# Designing a minibinder against LptA

The target is the lipopolysaccharide transport periplasmic protein LptA from unclassified Xanthomonadales.

Target sequence: MKALMIKRSVFTLGLLLVATGALALKSDRDQEILVAADRSSGTLDSTELFGNVQIDQGTLKIRAEHAKVDQADGETERVVFNGSPATLQQAMDEDKGLLSGEAKKIDYLVKDKKVILTGGVVINRPRGTIKGERIVYFLDTGFVDAGVPGGRVHMTIKPKPKTATAAPTTPPTPDPH

Starting binder sequence: SSEEAKEKLEQFLFMMDIFQEAYEDQSKKLVKEVKELLKSNGNSEEEIREKTEEFFSKMSKEYKILQKRFEEVLEAAQ

Computed backbone of the complex, before any changes:
């Protein structure tokens, strides 16, 4: 009984662990969606974009040959990009650099704040590269779900640079003179 | 199979590492936002509650994904 209670206490404490290092991310989802394409056609709730499709929202930048924009009540709900490949870019925290990715299809679920990449997926992060056939990226947290049923995923992981080499930074310079 | 289970475990461990980064980053953002709200006015309780609930909702969704991926490791190991 007491051992079980200790395990639960440790688990809860571990979930609340806060560490230092990362700066606040910009919130791309709160930014205006900027759209450019060579041609468009549409219906009441659906717009198709053709040729050199460019969609920007804050630091999120998606490029494709084609996109379909689905709207409800004047709000963009979903954008599906297709390309050979379609590409995506987002600035991560200042210390974490740039995330970039490519796939045959990029499915941006705006309300869910997630991007589903499908077909020959490559995602490059400063801490590693992920390759697979279907990968889900969460815009507001930076989380990646790389589990694709029946598919293989290849990953490269670099060690975290901070705590394993945590010699103190040099103290302030000594007094001059 | 053993090989499939090993591959899924490696994938799971990679996802765990990314989740730790996301949790760390999002918890720091929450603390910063709450501190700013406490400075900006004397009655920000509702906004603090909303931001805290959003944080736990996001992290809970990702945690459930991790649980599912680990169950798939166990299933592959049979």
């Amino acid at each position: 009984m007491k051992a079980l209670m200790i395990k639960r206490s440790v688990f809860t404490l571990g979930l609340l662990l806060v560490a230092t290092g990362a700066l606040a991310l910009k919130s791309d989802r709160d930014q205006e969606i900027l759209v450019a394409a060579d041609r468009s056609s549409g219906t009441l709730d659906s717009t198709e974009l053709f040729g050199n499709v460019q969609i920007d929202q804050g630091t999120l930048k998606i490029r494709a040959e084609h996109a379909k924009v689905d709207q409800a009540d004047g709000e963009t709900e979903r954008v599906v990009f297709n390309g050979s490949p379609a590409t995506l870019q987002q600035a991560m925290d200042e210390d974490k650099g740039l995330l970039s990715g490519e796939a045959k299809k990029i499915d941006y679920l705006v309300k869910d704040k997630k991007v589903i990449l499908t077909g020959g997926v490559v995602i490059n992060r400063p801490r590693g590269t992920i390759k697979g056939e279907r990968i889900v990226y969460f815009l507001d947290t930076g989380f990646v779900d790389a589990g694709v049923p029946g598919g293989r995923v290849h990953m490269t992981i670099k060690p975290k640079p901070k705590t394993a080499t945590a010699a103190p930074t040099t103290p302030p310079t000594p007094d001059p003179h | 199979s053993s090989e499939e289970a090993k591959e899924k475990l490696e994938q799971f461990l990679f996802m765990m590492d990314i989740f730790q980064e996301a949790y760390e980053d999002q918890s720091k953002k929450l603390v910063k936002e709450v501190k700013e709200l406490l400075k900006s006015n004397g009655n920000s309780e509702e906004e603090i509650r909303e931001k805290t609930e959003e944080f736990f909702s996001k992290m809970s969704k990702e945690y459930k994904i991790l649980q599912k991926r680990f169950e798939e490791v166990l299933e592959a190991a049979q």

All structures and binding outcomes here are computed predictions, not laboratory measurements.

Step 1. The substitution Q11T, in the binder's first helix, gives a better predicted binder. Gln11 rests against the target's Met155, whereas the shorter threonine sits against the target's Ala146. A compact side chain may fit more easily beside this target loop. The variant becomes the parent sequence, the design on which further substitutions are made.

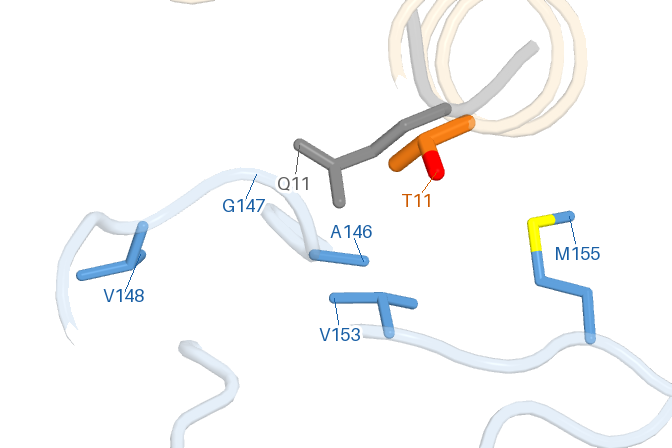
Q11T beside target Ala146, Val148 and Met155, with the old side chain gray, the new one orange and target residues blue. Here and below, any dashes link polar atoms that lie close in one sampled model; the description keeps to bonds found in a majority of the models.

Step 2. With E7N, Y23R and E62H together, the design is far inferior by the score. In the parent sequence, Glu7 forms a salt bridge with target Arg152, Tyr23 has no lasting partner on the target, and Glu62, in the second helix, hydrogen-bonds to target Thr141 and touches target Phe143. The variant cannot be placed reliably, so its contacts cannot identify the cause.

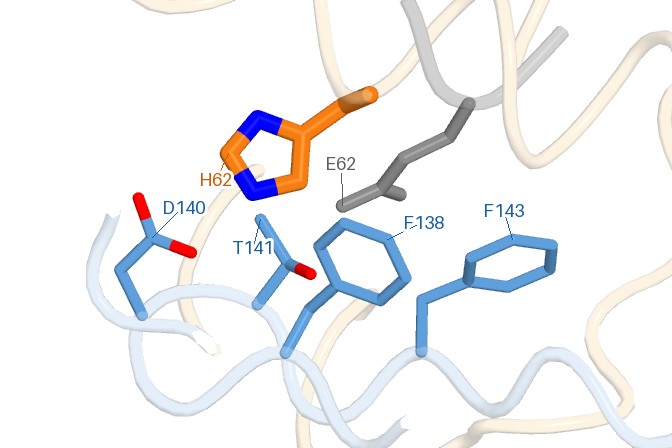
E62H overlaid on the earlier pose, near target Phe138, Asp140, Thr141 and Phe143.

Step 3. Combining E7Y, D25N and E62L yields a much poorer predicted binder. Each substitution removes a negative charge, including those that pair binder Glu7 with target Arg152 and binder Asp25 with target Lys96. Leucine also cannot supply Glu62's hydrogen bond. These losses may outweigh any relief of repulsion from target Asp93 and Asp140, though there is no dependable model of the complex to check.

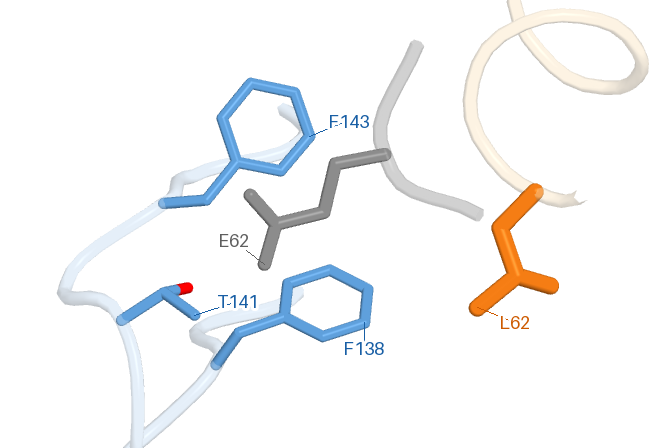
E62L overlaid on the earlier pose, with target Phe138, Thr141 and Phe143.

Step 4. On its own, E62H is far inferior by the score. The local contacts do not explain why: histidine keeps the hydrogen bond to target Thr141, reaches target Phe138 as well as Phe143, and removes a negative charge near target Asp140. However, the binder shifts, with its Thr11 leaving target Ala146 and its Arg69 no longer resting on target Gly147. The cost may lie in that displacement.

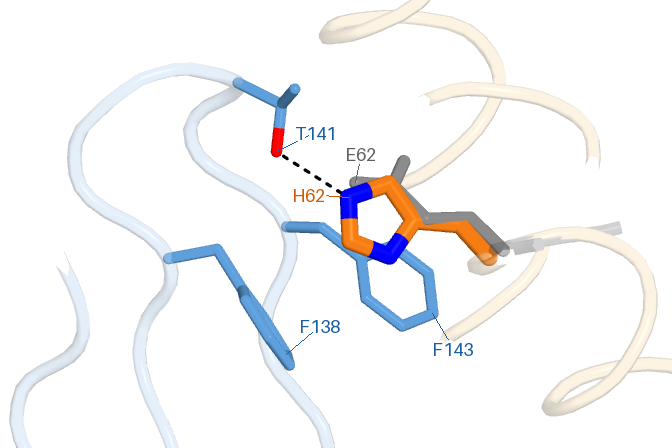
E62H near target Phe138, Thr141 and Phe143, with the old binder overlaid on the new pose.

Step 5. Pairing A22V with E62H produces a better predicted binder. Binder Ala22 touches only target Thr141, while valine extends across Thr141, Gly142 and Phe143. Binder His62 makes the same contacts as in step 4, and valine is the only sequence difference from that variant, so its added nonpolar bulk probably steadies the first helix on the target strand. The gain comes even though binder Gln26 loses its hydrogen bond to the target's Asp140 backbone and binder Met59 leaves Thr141. Both substitutions enter the parent sequence.

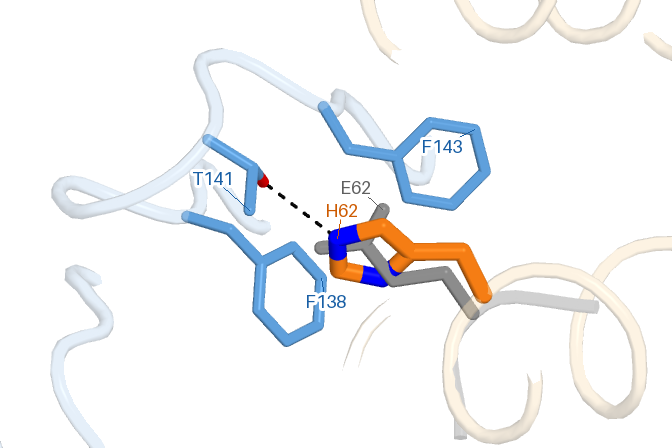
E62H alongside target Phe138, Thr141 and Phe143.

Step 6. The variant carrying E7N, F14L and K32R is superior by the score. Binder Asn7 gives up the salt bridge to target Arg152, and Leu14 retains target Ile130 while dropping phenylalanine's contacts with target Met155 and Ile157. Binder Arg32 gains a salt bridge to Glu94 in a target loop, where lysine had no consistent partner. That new pairing could account for the gain, but the effects are not separated. All three substitutions are carried forward.

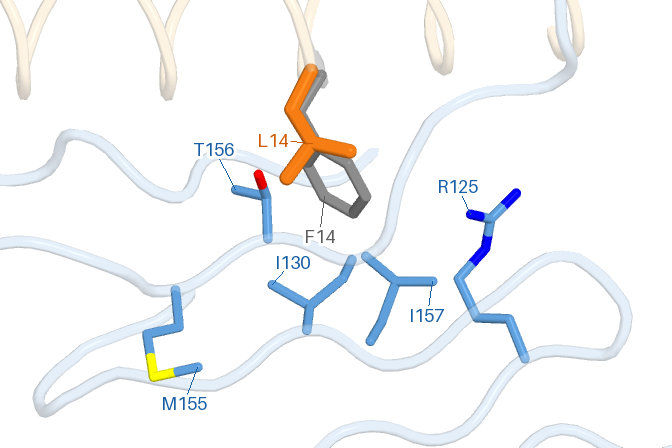
F14L among target Arg125, Ile130, Met155 and Ile157.

Step 7. T11V plus H62Q makes a much poorer predicted binder, with no trustworthy placement on the target. Valine matches binder Thr11 in shape but lacks its hydroxyl beside target Ala146. Glutamine can still form hydrogen bonds, but has no ring to lay against target Phe138 and Phe143 as binder His62 does. Either change could be responsible, and neither is kept.

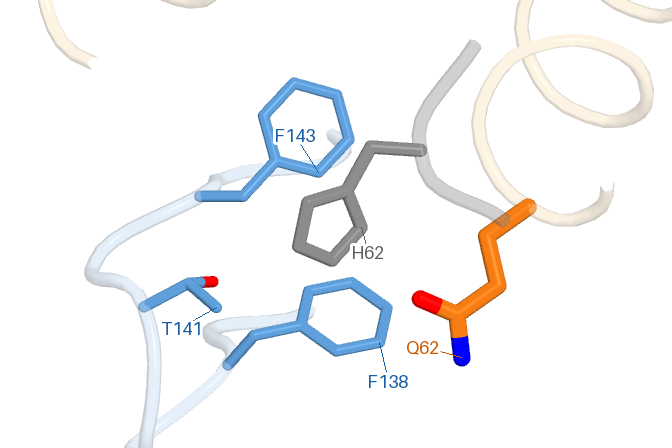
H62Q superimposed on the earlier pose, beside target Phe138, Thr141 and Phe143.

Step 8. The reversion V22A is inferior by the score, by a wide margin. Alanine keeps target Thr141 but falls short of Gly142 and Phe143. Binder Thr11 and Met15 also lose target Ala146, and binder His62 loses its hydrogen bond, although Gln26 regains its own to the target's Asp140 backbone. Together with step 5, this suggests that Val22 supports contacts well beyond its immediate neighbors.

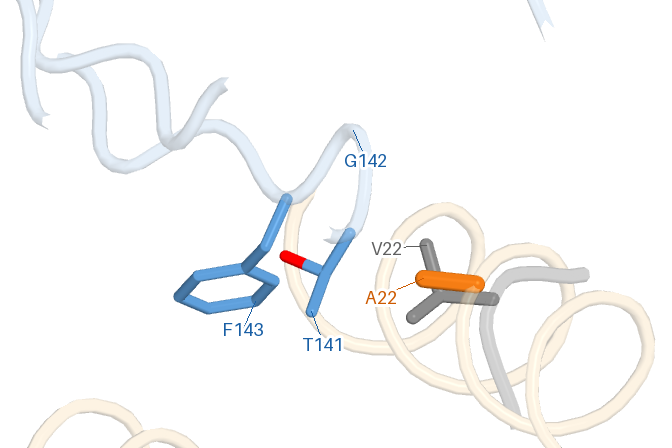
V22A next to target Thr141, Gly142 and Phe143.

Step 9. Introducing E72Y in the second helix gives a far poorer predicted binder. Binder Glu72 only grazes target Gly147, and the tyrosine variant has no reliable bound arrangement. So slight an original contact does not explain so large an effect.

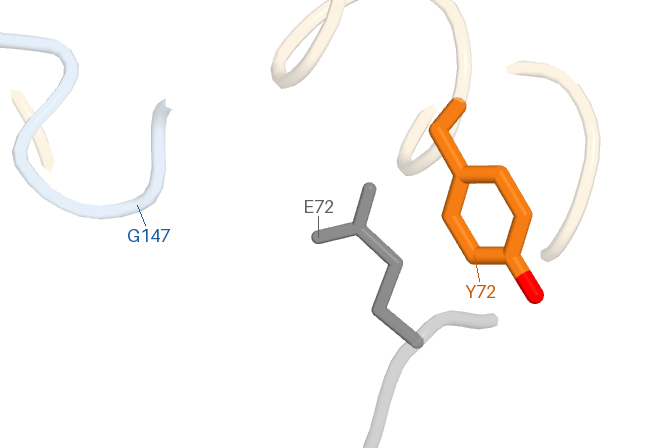
E72Y superimposed on the earlier pose, near target Gly147.

Step 10. By the score, E21T is far inferior to the parent sequence. Binder Glu21 forms salt bridges with target Arg125 and Arg127, while the short, neutral threonine manages only a hydrogen bond to Arg127. The binder shifts, its Leu14 leaves target Ile130, and a new salt bridge from its Glu24 to target Lys160 does not compensate. This arginine pair appears to favor a negative charge with enough reach to engage both.

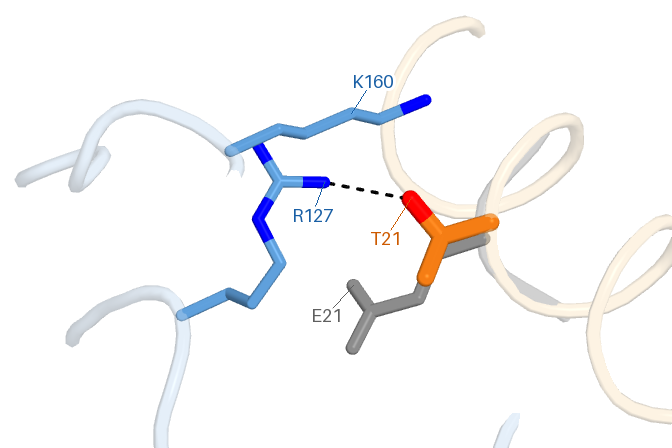
E21T with target Arg127 and Lys160, the old binder overlaid on the new pose.

Step 11. L14I and R32E together result in a much poorer predicted binder, whose position on the target is uncertain. Isoleucine branches closer to the backbone than leucine, which could alter the fit against target Ile130. Glutamate replaces the binder arginine that pairs with target Glu94, potentially turning attraction into repulsion. The charge reversal is a plausible cause, but it is not tested alone.

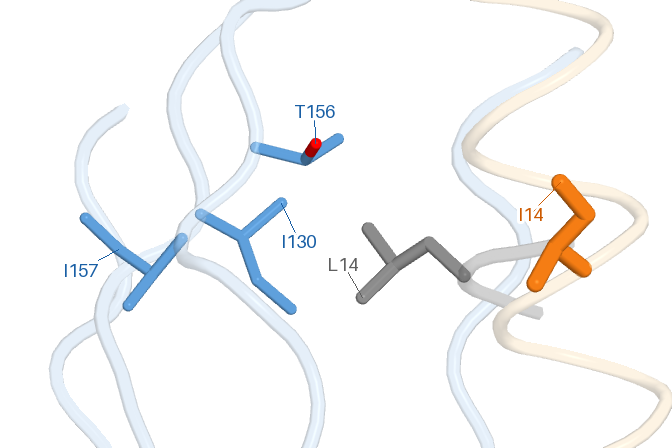
L14I overlaid on the earlier pose, with target Ile130, Thr156 and Ile157.

Step 12. A design with D25I and H62I is far inferior by the score. Binder Ile25 loses aspartate's salt bridge to target Lys96 and finds no stable replacement. Binder Ile62 still touches target Thr141 and Phe143, but lacks histidine's hydrogen bond and its contact with Phe138. The binder adopts a different pose, suggesting that one or both polar side chains help orient it.

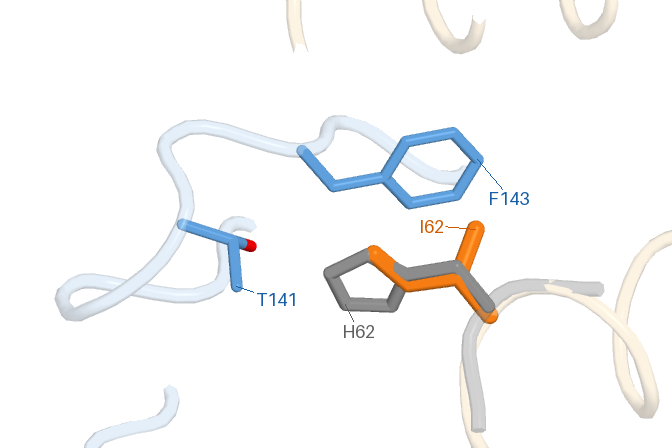
H62I beside target Thr141 and Phe143, with the old binder superimposed on the new pose.

Step 13. Making F19L alongside R32E leaves a far poorer predicted binder. In the parent sequence, Phe19 lies against target Phe143, a contact that the smaller leucine may not reproduce, and Arg32 pairs with target Glu94. No convincing complex emerges for the variant. Sharing R32E with step 11 adds to the suspicion about that reversal, although its companion could matter each time.

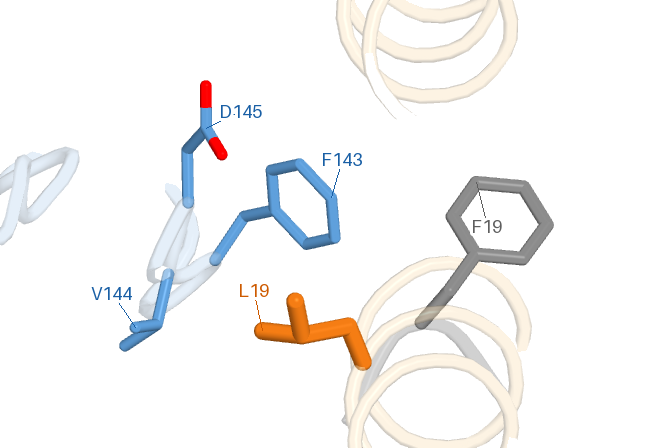
F19L overlaid on the earlier pose, near target Phe143, Val144 and Asp145.

Step 14. K8L with L14F is inferior by the score. Binder position 8 makes no persistent target contact as either lysine or leucine. The restored Phe14 again reaches target Met155 and Ile157 in addition to Ile130, so broader contact does not guarantee a better prediction. The contacts do not explain the decline, and K8L cannot be ruled out.

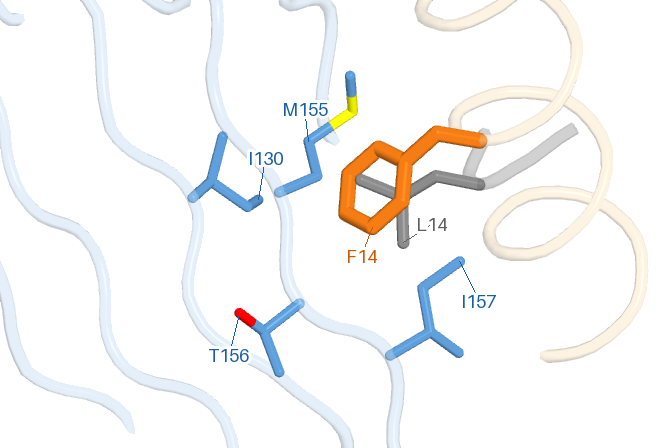
L14F among target Ile130, Met155, Thr156 and Ile157.

Step 15. The single substitution H62P gives a poorer predicted binder. Proline keeps target Phe143 but loses Phe138 and Thr141, including the hydrogen bond. Binder Met15 picks up Phe143, while binder Ile18, Val22 and Gln26 lose target Arg125, Phe143 and Thr141, respectively. Proline's tendency to distort helices may contribute to these wider changes.

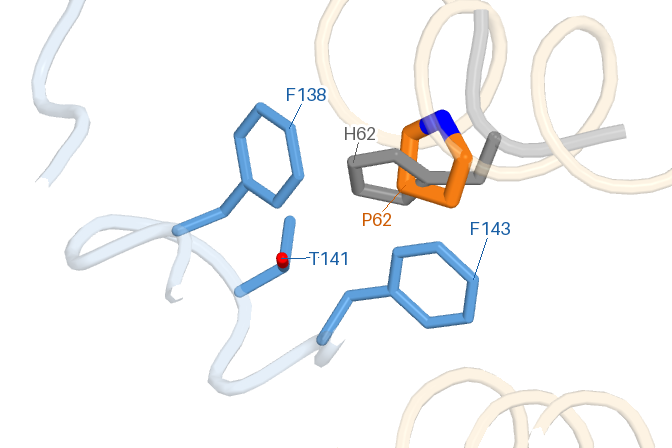
H62P next to target Phe138, Thr141 and Phe143.

Step 16. When I18F and V22L are combined, the result is far inferior by the score. Binder Phe18 keeps target Arg125 but trades Phe143 and Val144 for Ile130, and binder Leu22 loses target Gly142. The binder moves, its Gln26 leaving target Thr141 and its Asp17 gaining a salt bridge to target Arg127. One or both of the larger side chains may be too bulky for the original fit.

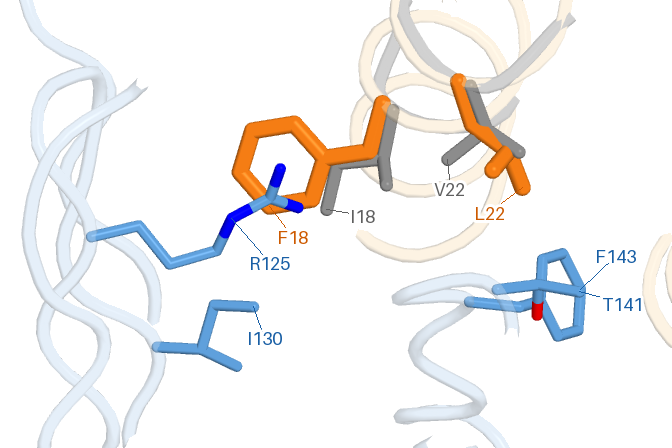
I18F and V22L with target Arg125, Ile130, Thr141 and Phe143, the old binder overlaid on the new pose.

Step 17. T11I together with K61E gives a much poorer predicted binder, which cannot be positioned with confidence. Isoleucine adds bulk and removes a hydroxyl where binder Thr11 meets target Ala146. Glutamate reverses the charge of binder Lys61, which only brushes target Phe138. As in step 7, a nonpolar residue at position 11 may be unsuitable, but the accompanying substitution prevents a firm conclusion.

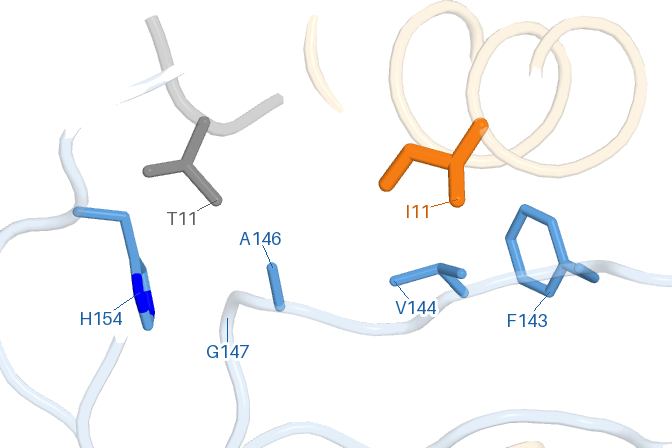
T11I superimposed on the earlier pose, near target Val144, Ala146, Gly147 and His154.

The best design is the parent sequence established in step 6, carrying E7N, Q11T, F14L, A22V, K32R and E62H. It is a far better predicted binder than the starting design, and its interface is modelled with confidence.

Final binder sequence: SSEEAKNKLETFLLMMDIFQEVYEDQSKKLVREVKELLKSNGNSEEEIREKTEEFFSKMSKHYKILQKRFEEVLEAAQ

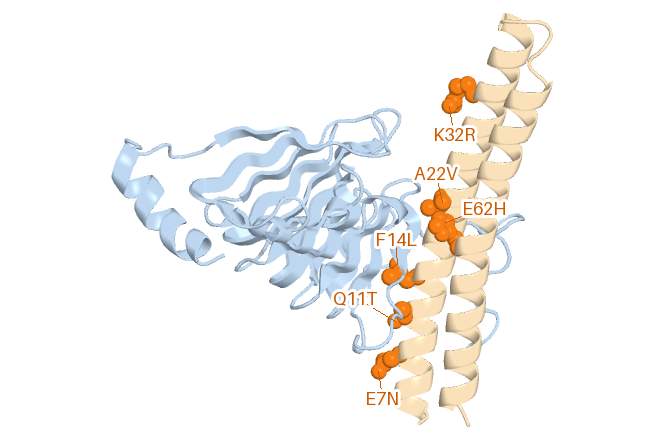
The final complex, with the target pale blue, the binder pale orange and side chains that differ from the start as orange spheres.

The predictions favor a binder that covers the target's stretch from Phe138 to Val148, centered on Phe143. Binder Ile18, Phe19, Val22, His62, Ile65 and Leu66 gather around that ring. The clearest preference is for a compact nonpolar side chain at binder position 22, where valine does much better than alanine. At binder position 62, histidine offers both a ring and a hydrogen bond to target Thr141, but is favored only alongside Val22. Nearby, the best design sets a small, polar Thr11 and a nonpolar Met15 against target Ala146, and Leu14 against target Ile130.

Around this core, the predictions favor complementary charges, most clearly binder Glu21 facing target Arg125 and Arg127. Binder Asp25 pairs with target Lys96, while binder Lys29, Arg32, Lys58 and Arg69 meet target Asp93, Glu94, Asp140 and Asp145, respectively. Single substitutions argue against threonine at binder position 21, alanine at 22 alongside His62, proline at 62 and tyrosine at 72. Combined substitutions suggest, less firmly, avoiding a negative charge at 32, nonpolar residues at 11, loss of the acid at 25, and extra bulk at 18 and 22.